How does a binder grip a site made mostly of loops, where broad aromatic rings lie among acidic side chains? It has to cover the rings without stranding charges away from water or a partner. The target here is low molecular weight phosphotyrosine protein phosphatase 2 (primo-2) from Drosophila melanogaster, and the binder is a nanobody.

Target sequence: MGKRSQKSSVLMVCVGNLCRSPIAEAVMRDLVARAGLQGEWHVESAGIEDWHSGHQPDERALNVLARHNIEYNGKARVLAPEDFLEFDYIFAMDLSNLAALRRMAPKGTTAKLLILGNFGLKPDERIIEDPYYDIGEASFEEIYRQCSIACRNFLKQARLKQIM

Starting nanobody: EVQLVESGGGLVQPGGSLTLSCAASGSTFSSYRLAWYRQAPGKKRELVAGITSGGRTKYMDSVKGRFTISRDNAKNSVYLQMNSLRAEDTAVYYCAAHTWSEPYGRLDYWGQGTLVTVSS

Predicted structure:
Amino acid sequence: MGKRSQKSSVLMVCVGNLCRSPIAEAVMRDLVARAGLQGEWHVESAGIEDWHSGHQPDERALNVLARHNIEYNGKARVLAPEDFLEFDYIFAMDLSNLAALRRMAPKGTTAKLLILGNFGLKPDERIIEDPYYDIGEASFEEIYRQCSIACRNFLKQARLKQIM
Amino acid sequence: EVQLVESGGGLVQPGGSLTLSCAASGSTFSSYRLAWYRQAPGKKRELVAGITSGGRTKYMDSVKGRFTISRDNAKNSVYLQMNSLRAEDTAVYYCAAHTWSEPYGRLDYWGQGTLVTVSS
Repeated sequence: MGKRSQKSSVLMVCVGNLCRSPIAEAVMRDLVARAGLQGEWHVESAGIEDWHSGHQPDERALNVLARHNIEYNGKARVLAPEDFLEFDYIFAMDLSNLAALRRMAPKGTTAKLLILGNFGLKPDERIIEDPYYDIGEASFEEIYRQCSIACRNFLKQARLKQIM
Repeated sequence: EVQLVESGGGLVQPGGSLTLSCAASGSTFSSYRLAWYRQAPGKKRELVAGITSGGRTKYMDSVKGRFTISRDNAKNSVYLQMNSLRAEDTAVYYCAAHTWSEPYGRLDYWGQGTLVTVSS
């Protein structure tokens, strides 16, 4: 029995699932919906650390999404071992996230572990930096911009079957 | 409710060192994300260094290799070791604690600040 349903599946990951990965999830889900692909794509997000489980995202993330007409109702959850078998793509926001994913991945992992920003962003913008400690919403708007470019580029490449 | 009190600021020559300390009151210090921020005259407050409850650190680029953030949960304290100080490090330094409450979301607590002056 295949672990994949009839849908392609994407898991967006950052440390706490409060700032970056909720934005990435929301942007990807919105892109999929606007393209009429809801029947073909499943999108979630999760965190590497579990102490934020059940929390709503940082209000700044929600504010940026709302300014771009994207509603988000998700809550933080911790990454689980079964995610590595259930998701086709697991996206890290930065290199520390990717290293953590590689350490956590069980034997038999079928998911592709990737840096989200490697899709369509310039080399000096490919790391989607942790905005948690920043003051104000400017870095969250920048994260929205980065995620929009990366998710659009990824979806295009995935539909042309160029991701291996 | 959390109260934060910074200490250790002062006048120092370029190339010198200072250690900033921040003592926290409150029942759940070990769960806080802690940080040092600074604000120079006429500038916005900016992150200097942060440390999670699990001990992971983050530094602004201009202080990497010169500053070290650490925490001591037994003493409810966070520290900033500042080495190789430069004139551009002159600022009021603020200790901050970032926590979460289910009905309120993220809650930020700030100290009163301690002045660091780097001058020859």

All structures and verdicts on binding come from computed models of the interface, not from measurement. Numbering runs sequentially along each chain, without an antibody scheme. Each trial edits the baseline, the best nanobody so far, beginning with a starting design that has no reliable placement on the target.

## Trial 1

What does Arg33→Phe/Lys58→Arg do in the binding loops CDR1 and CDR2?

Prediction: The variant fares as poorly in silico as the baseline. Trading a charge for a ring at 33, while keeping 58 positive, yields no dependable pose.

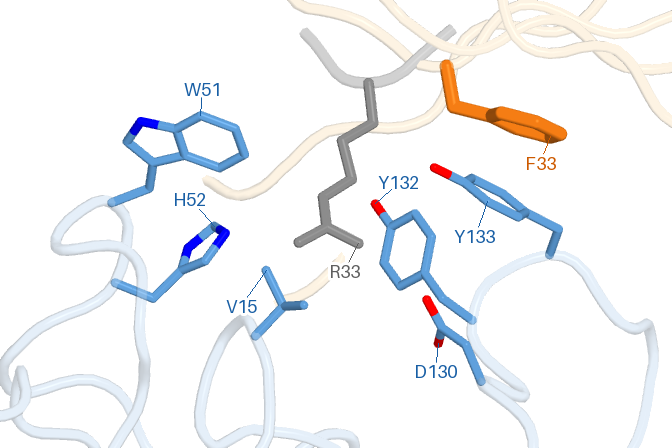
Arg33→Phe, with the old side chain gray, the new one orange, and target residues including Trp51 and Tyr132 blue. Each close-up shows one of several predicted models, with close polar atoms joined by dashes; the text follows the consensus of the predictions, so the two can differ.

## Trial 2

How does Ser31→Leu/Arg33→Asn/Thr52→Phe/Glu102→His, spanning all three CDRs, compare?

Prediction: The computed result is no better or worse. With more hydrophobic surface and fewer charges, the nanobody still has no settled position.

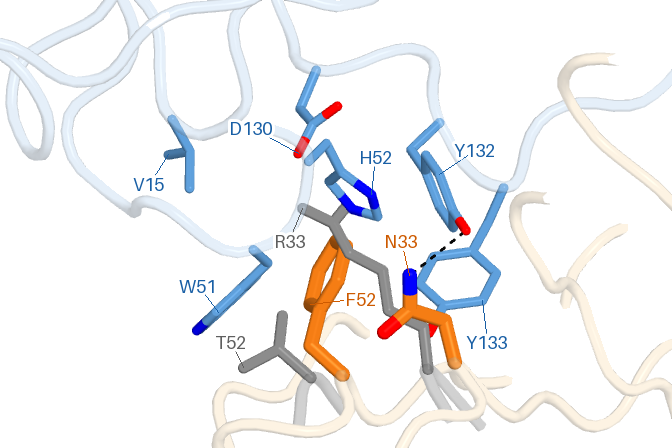
Arg33→Asn/Thr52→Phe, shown with target Trp51, His52, Tyr132 and Tyr133.

## Trial 3

What follows from Ser31→Tyr/Arg33→Ile/Ile51→Met/Arg106→Asp?

Prediction: This set ties with the baseline in silico. CDR1 becomes more hydrophobic and a CDR3 charge is reversed, but the placement remains too uncertain to interpret.

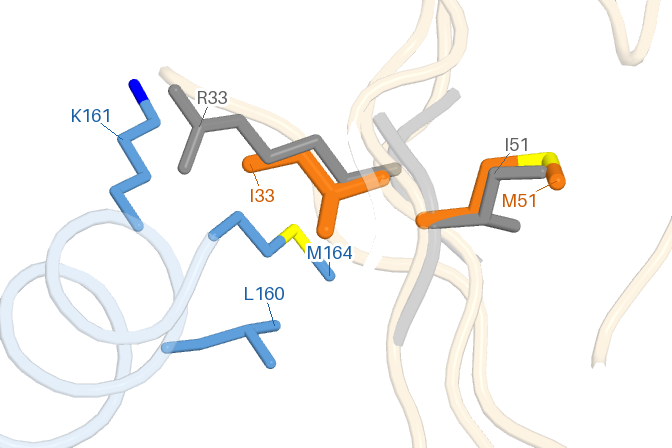
Arg33→Ile/Ile51→Met, with the old binder overlaid on the new pose beside target Leu160, Lys161 and Met164.

## Trial 4

Does Tyr32→Asn/Arg33→Tyr/Lys58→Arg change the picture?

Prediction: The edits are computed to be neutral. Shifting the CDR1 tyrosine along by one position produces no credible complex, and the starting design remains the baseline.

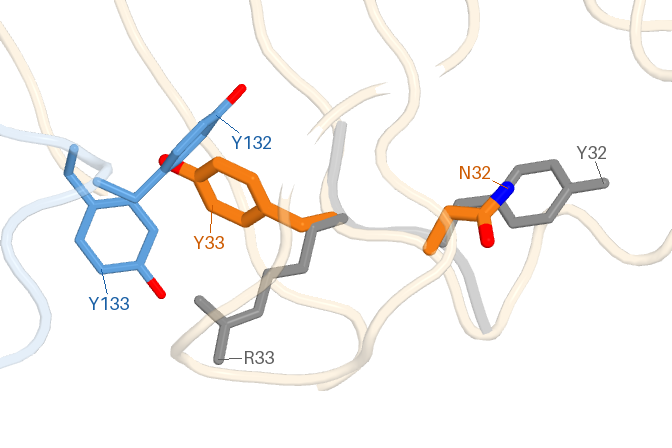
Tyr32→Asn/Arg33→Tyr, with the old binder overlaid on the new pose beside target Tyr132 and Tyr133.

## Trial 5

How does Ser31→Ile/Arg33→Ala/Ser53→His/Lys58→Arg fare?

Prediction: It outperforms the baseline in silico, and all four edits carry forward. A defined pose appears, with Ala33 in CDR1 against target Tyr132. In CDR2, His53 rests on target Trp51 and Arg58 hydrogen-bonds to the backbone of target Asp130. Ile31 has no lasting partner.

Arg58 was not enough in earlier combinations. Alanine may let the target's tyrosines approach where larger residues at 33 do not, although that edit is not isolated.

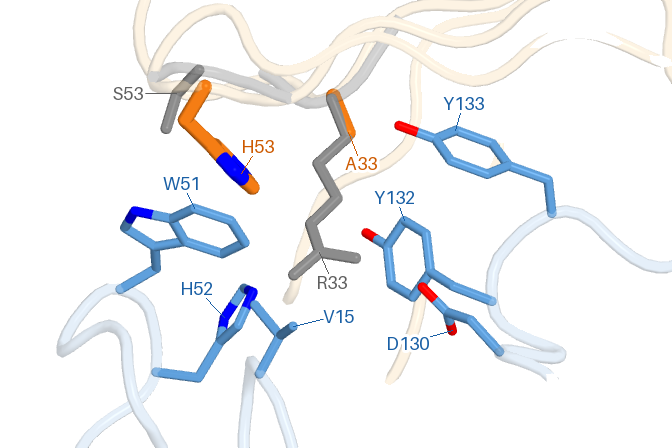
Arg33→Ala/Ser53→His, shown with target Trp51, Tyr132 and Tyr133.

## Trial 6

What is the effect of Ile51→Trp/Arg58→Ile/Trp100→Thr?

Prediction: The combination is computed to be strongly unfavorable. In the baseline, Ile51 grazes target Tyr133, Arg58 bonds to target Asp130, and Trp100 in CDR3 covers target Leu18, His52, His55 and Asp58. The variant loses its defined pose. Crowding at 51, isoleucine's inability to donate a side-chain hydrogen bond, or the missing ring at 100 could contribute.

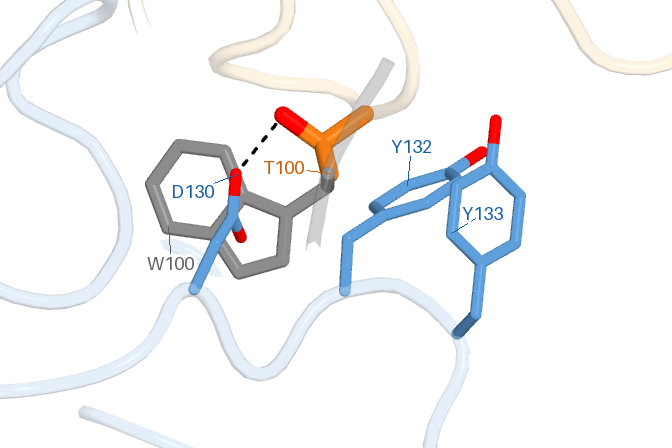
Trp100→Thr, with the old binder overlaid on the new pose beside target Asp130, Tyr132 and Tyr133.

## Trial 7

Where does Ala33→Met/Arg56→Asn/Trp100→Met leave the design?

Prediction: It underperforms by a wide margin in silico and cannot be placed reliably. Methionine may be too long where Ala33 meets target Tyr132, and neutral asparagine cannot keep Arg56's salt bridge to target Glu49. Trp100's ring goes too, so the cause is unresolved.

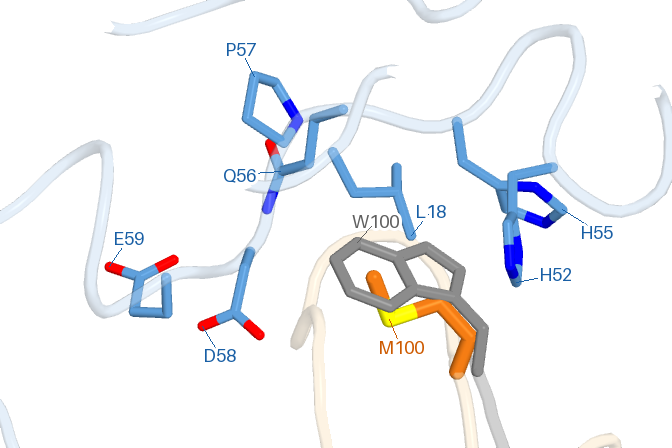
Trp100→Met, shown with target Leu18, His52, His55 and Asp58.

## Trial 8

What happens with His53→Tyr/Arg56→His/Tyr104→Ser/Leu107→Thr?

Prediction: These edits are computed to be strongly favorable and form the new baseline. Tyr53 keeps the contact with target Trp51, offering a larger ring. His56 gives up the salt bridge to target Glu49, instead touching target Val15 and hydrogen-bonding to target Ser96. Unedited Tyr32 now hydrogen-bonds to that glutamate and lies against target Trp51 and His52, while Trp100 leaves target Leu18 and Asp58.

In CDR3, Tyr104 had only brushed target Glu59, and neither Ser104 nor Thr107 holds a contact. A better fit around target Trp51 may explain the gain, but no single edit can claim it.

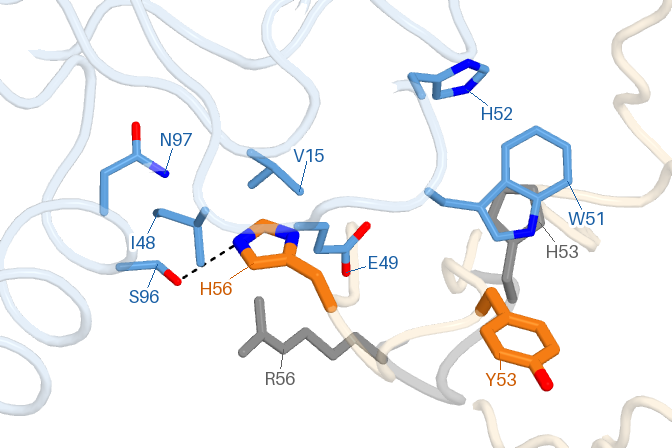
His53→Tyr/Arg56→His, shown with target Val15, Glu49, Trp51 and Ser96.

## Trial 9

How does the design respond to Arg58→Ile/His98→Ile/Trp100→Leu/Arg106→Leu?

Prediction: It underperforms severely in silico, leaving no trustworthy pose. In the baseline, Arg58 engages target Asp130 and Tyr133, His98 lies against target Tyr132 and Tyr133, and Trp100 spans target Trp51, His52, His55 and Gln56. Arg106 pairs with target Asp58 and bonds to the backbone of target Tyr132. Aliphatic replacements offer neither rings nor polar groups, a plausible reason for the loss.

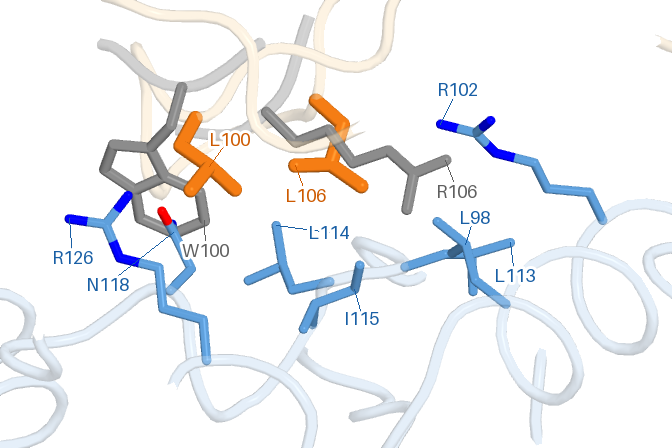
Trp100→Leu/Arg106→Leu, with the old binder overlaid on the new pose beside target Leu98, Arg102 and Ile115.

## Trial 10

What comes of Ser30→Arg/His56→Tyr/Thr107→Lys?

Prediction: The set is computed to be unfavorable and is dropped. Arg30 leans on target Trp51, which serine only skimmed. Tyr56 retains target Val15, adds target Ile48 and Glu49, and hydrogen-bonds to target Arg103 instead of Ser96. Lys107 finds no steady partner.

Elsewhere, binder Lys64 gains a salt bridge to target Glu129, and Trp100 trades target Trp51 and Gln56 for Leu18. These contacts do not readily explain the decline.

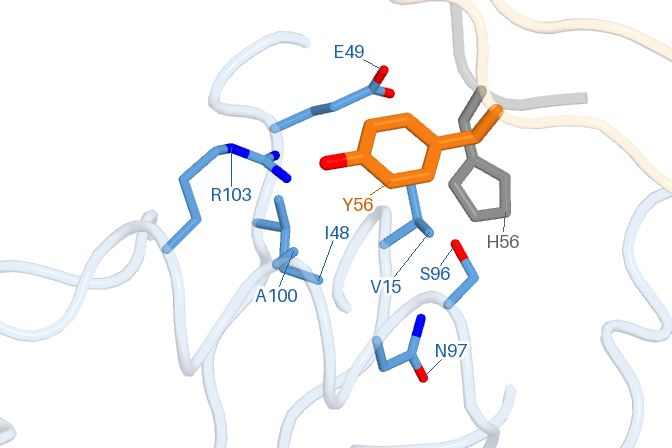
His56→Tyr, shown with target Val15, Ile48, Glu49, Ser96 and Arg103.

## Trial 11

How does Ser30→Glu/Tyr32→Val/Ala33→Phe/Trp100→Leu compare?

Prediction: In silico it underperforms heavily, and its placement becomes uncertain. Valine cannot reproduce Tyr32's hydrogen bond to target Glu49, and phenylalanine may not fit where Ala33 now meets target Tyr133. The edits also add an acid near an acidic site and remove Trp100's ring.

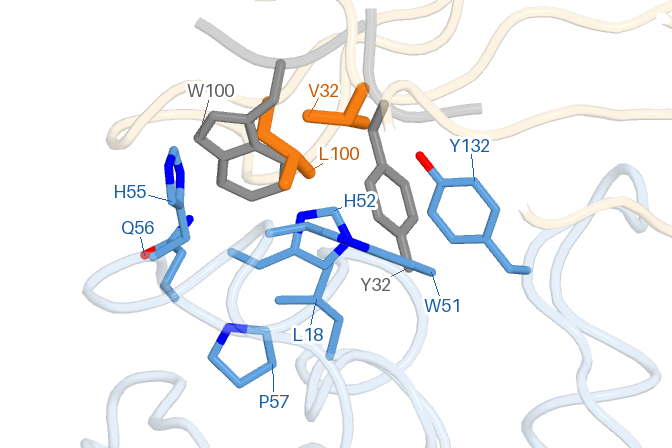
Tyr32→Val/Trp100→Leu, shown with target Trp51, His52, His55 and Tyr132.

## Trial 12

What does Ser30→Arg/Gly54→Ala/His56→Arg/Arg58→Lys do?

Prediction: The variant outperforms the baseline in silico and replaces it. Arg30 again lies on target Trp51, and Arg56 exchanges target Val15 and Ser96 for the salt bridge to target Glu49. Lys58 preserves arginine's contacts with target Asp130 and Tyr133, while Ala54 loses glycine's faint touch on target Glu49.

Framework Trp110 gains target Ile135, but Thr52 loses its hydrogen bond to target Glu49 and Trp100 leaves target Trp51 and His52. Charge pairing may help, yet Trial 8 improved while removing Arg56, so any benefit seems to depend on context.

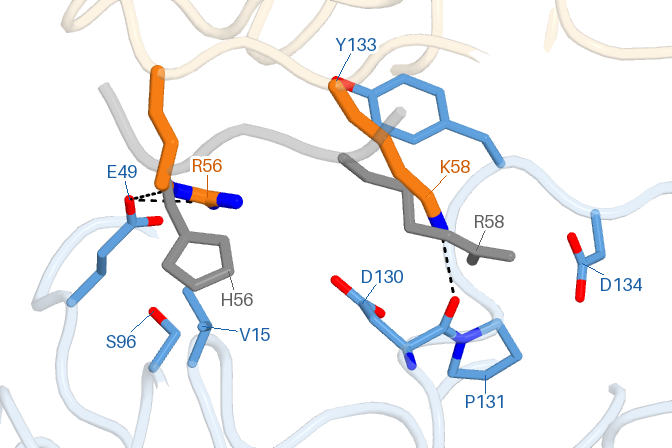
His56→Arg/Arg58→Lys, shown with target Glu49, Ser96, Asp130 and Tyr133.

## Trial 13

What is the effect of Trp100→Ser alone?

Prediction: It is computed to be roughly neutral, and the baseline keeps tryptophan. Packing against target His55 and Gln56 gives way to a hydrogen bond with target His52 and a backbone hydrogen bond with target His55. Arg56 gains target Val15, while Arg106 loses its salt bridge and Trp110 leaves target Ile135.

The new polar contacts may offset these losses. Earlier failures involving position 100 therefore cannot simply be blamed on the missing ring.

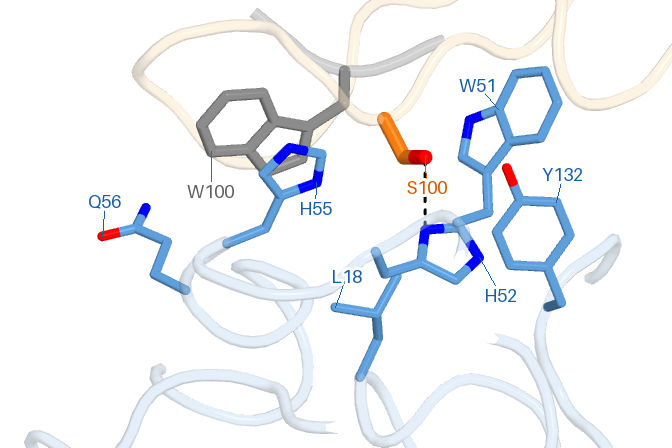
Trp100→Ser, shown with target His52, His55 and Gln56.

## Trial 14

How does Arg106→Tyr fare on its own?

Prediction: This CDR3 edit is computed to be highly unfavorable. Arginine forms a salt bridge with target Asp58, lies against target Tyr132 and bonds to its backbone, despite the nearby positive charge of target Arg60. Tyrosine instead contacts target Leu18 and His52 and hydrogen-bonds to target His52 and His55.

Because Trial 13 loses the salt bridge at little net cost, the hold on target Tyr132 may be the more important part.

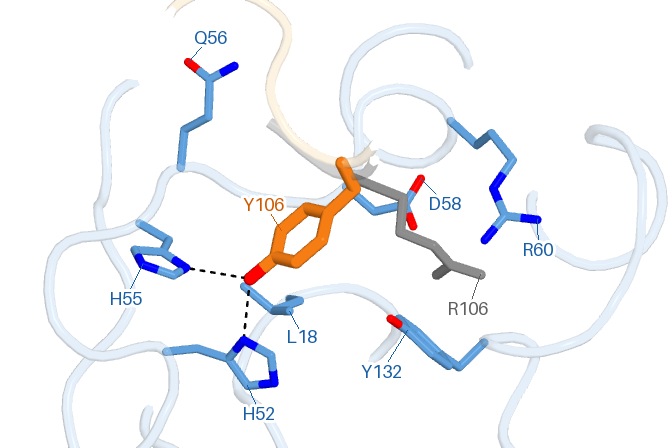
Arg106→Tyr, shown with target His52, His55, Asp58, Arg60 and Tyr132.

## What the predictions favor

The best design comes from Trial 12 and far outperforms the start in silico. It carries Ser30→Arg/Ser31→Ile/Arg33→Ala/Ser53→Tyr/Gly54→Ala/Tyr104→Ser/Leu107→Thr.

Final nanobody: EVQLVESGGGLVQPGGSLTLSCAASGSTFRIYALAWYRQAPGKKRELVAGITYAGRTKYMDSVKGRFTISRDNAKNSVYLQMNSLRAEDTAVYYCAAHTWSEPSGRTDYWGQGTLVTVSS

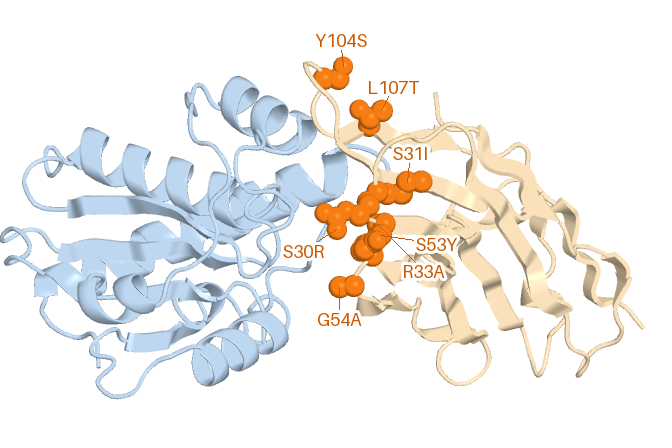
The final complex, with the target pale blue, the binder pale orange, and side chains that differ from the start as orange spheres.

The predictions favor enclosing the target's aromatic rings. Binder Arg30, Tyr32 and Tyr53 gather around target Trp51, while Ala33 and His98 meet the target's Tyr132 and Tyr133 pair. The framework extends this surface, with Ala35, Tyr37 and Leu47 against target Tyr133, and Tyr37, Arg45 and Trp110 against target Ile135.

Around that core, they favor positive hydrogen-bond donors on the binder: arginine at 106, which has the clearest support, and lysine or arginine at 58. Position 56 accommodates arginine or histidine depending on its neighbors, and 100 accepts tryptophan or serine. They argue against tyrosine at 106 and, less certainly because those edits came in groups, against bulk at 33, aliphatic replacements at 32, 58 and 98, and tyrosine at 56.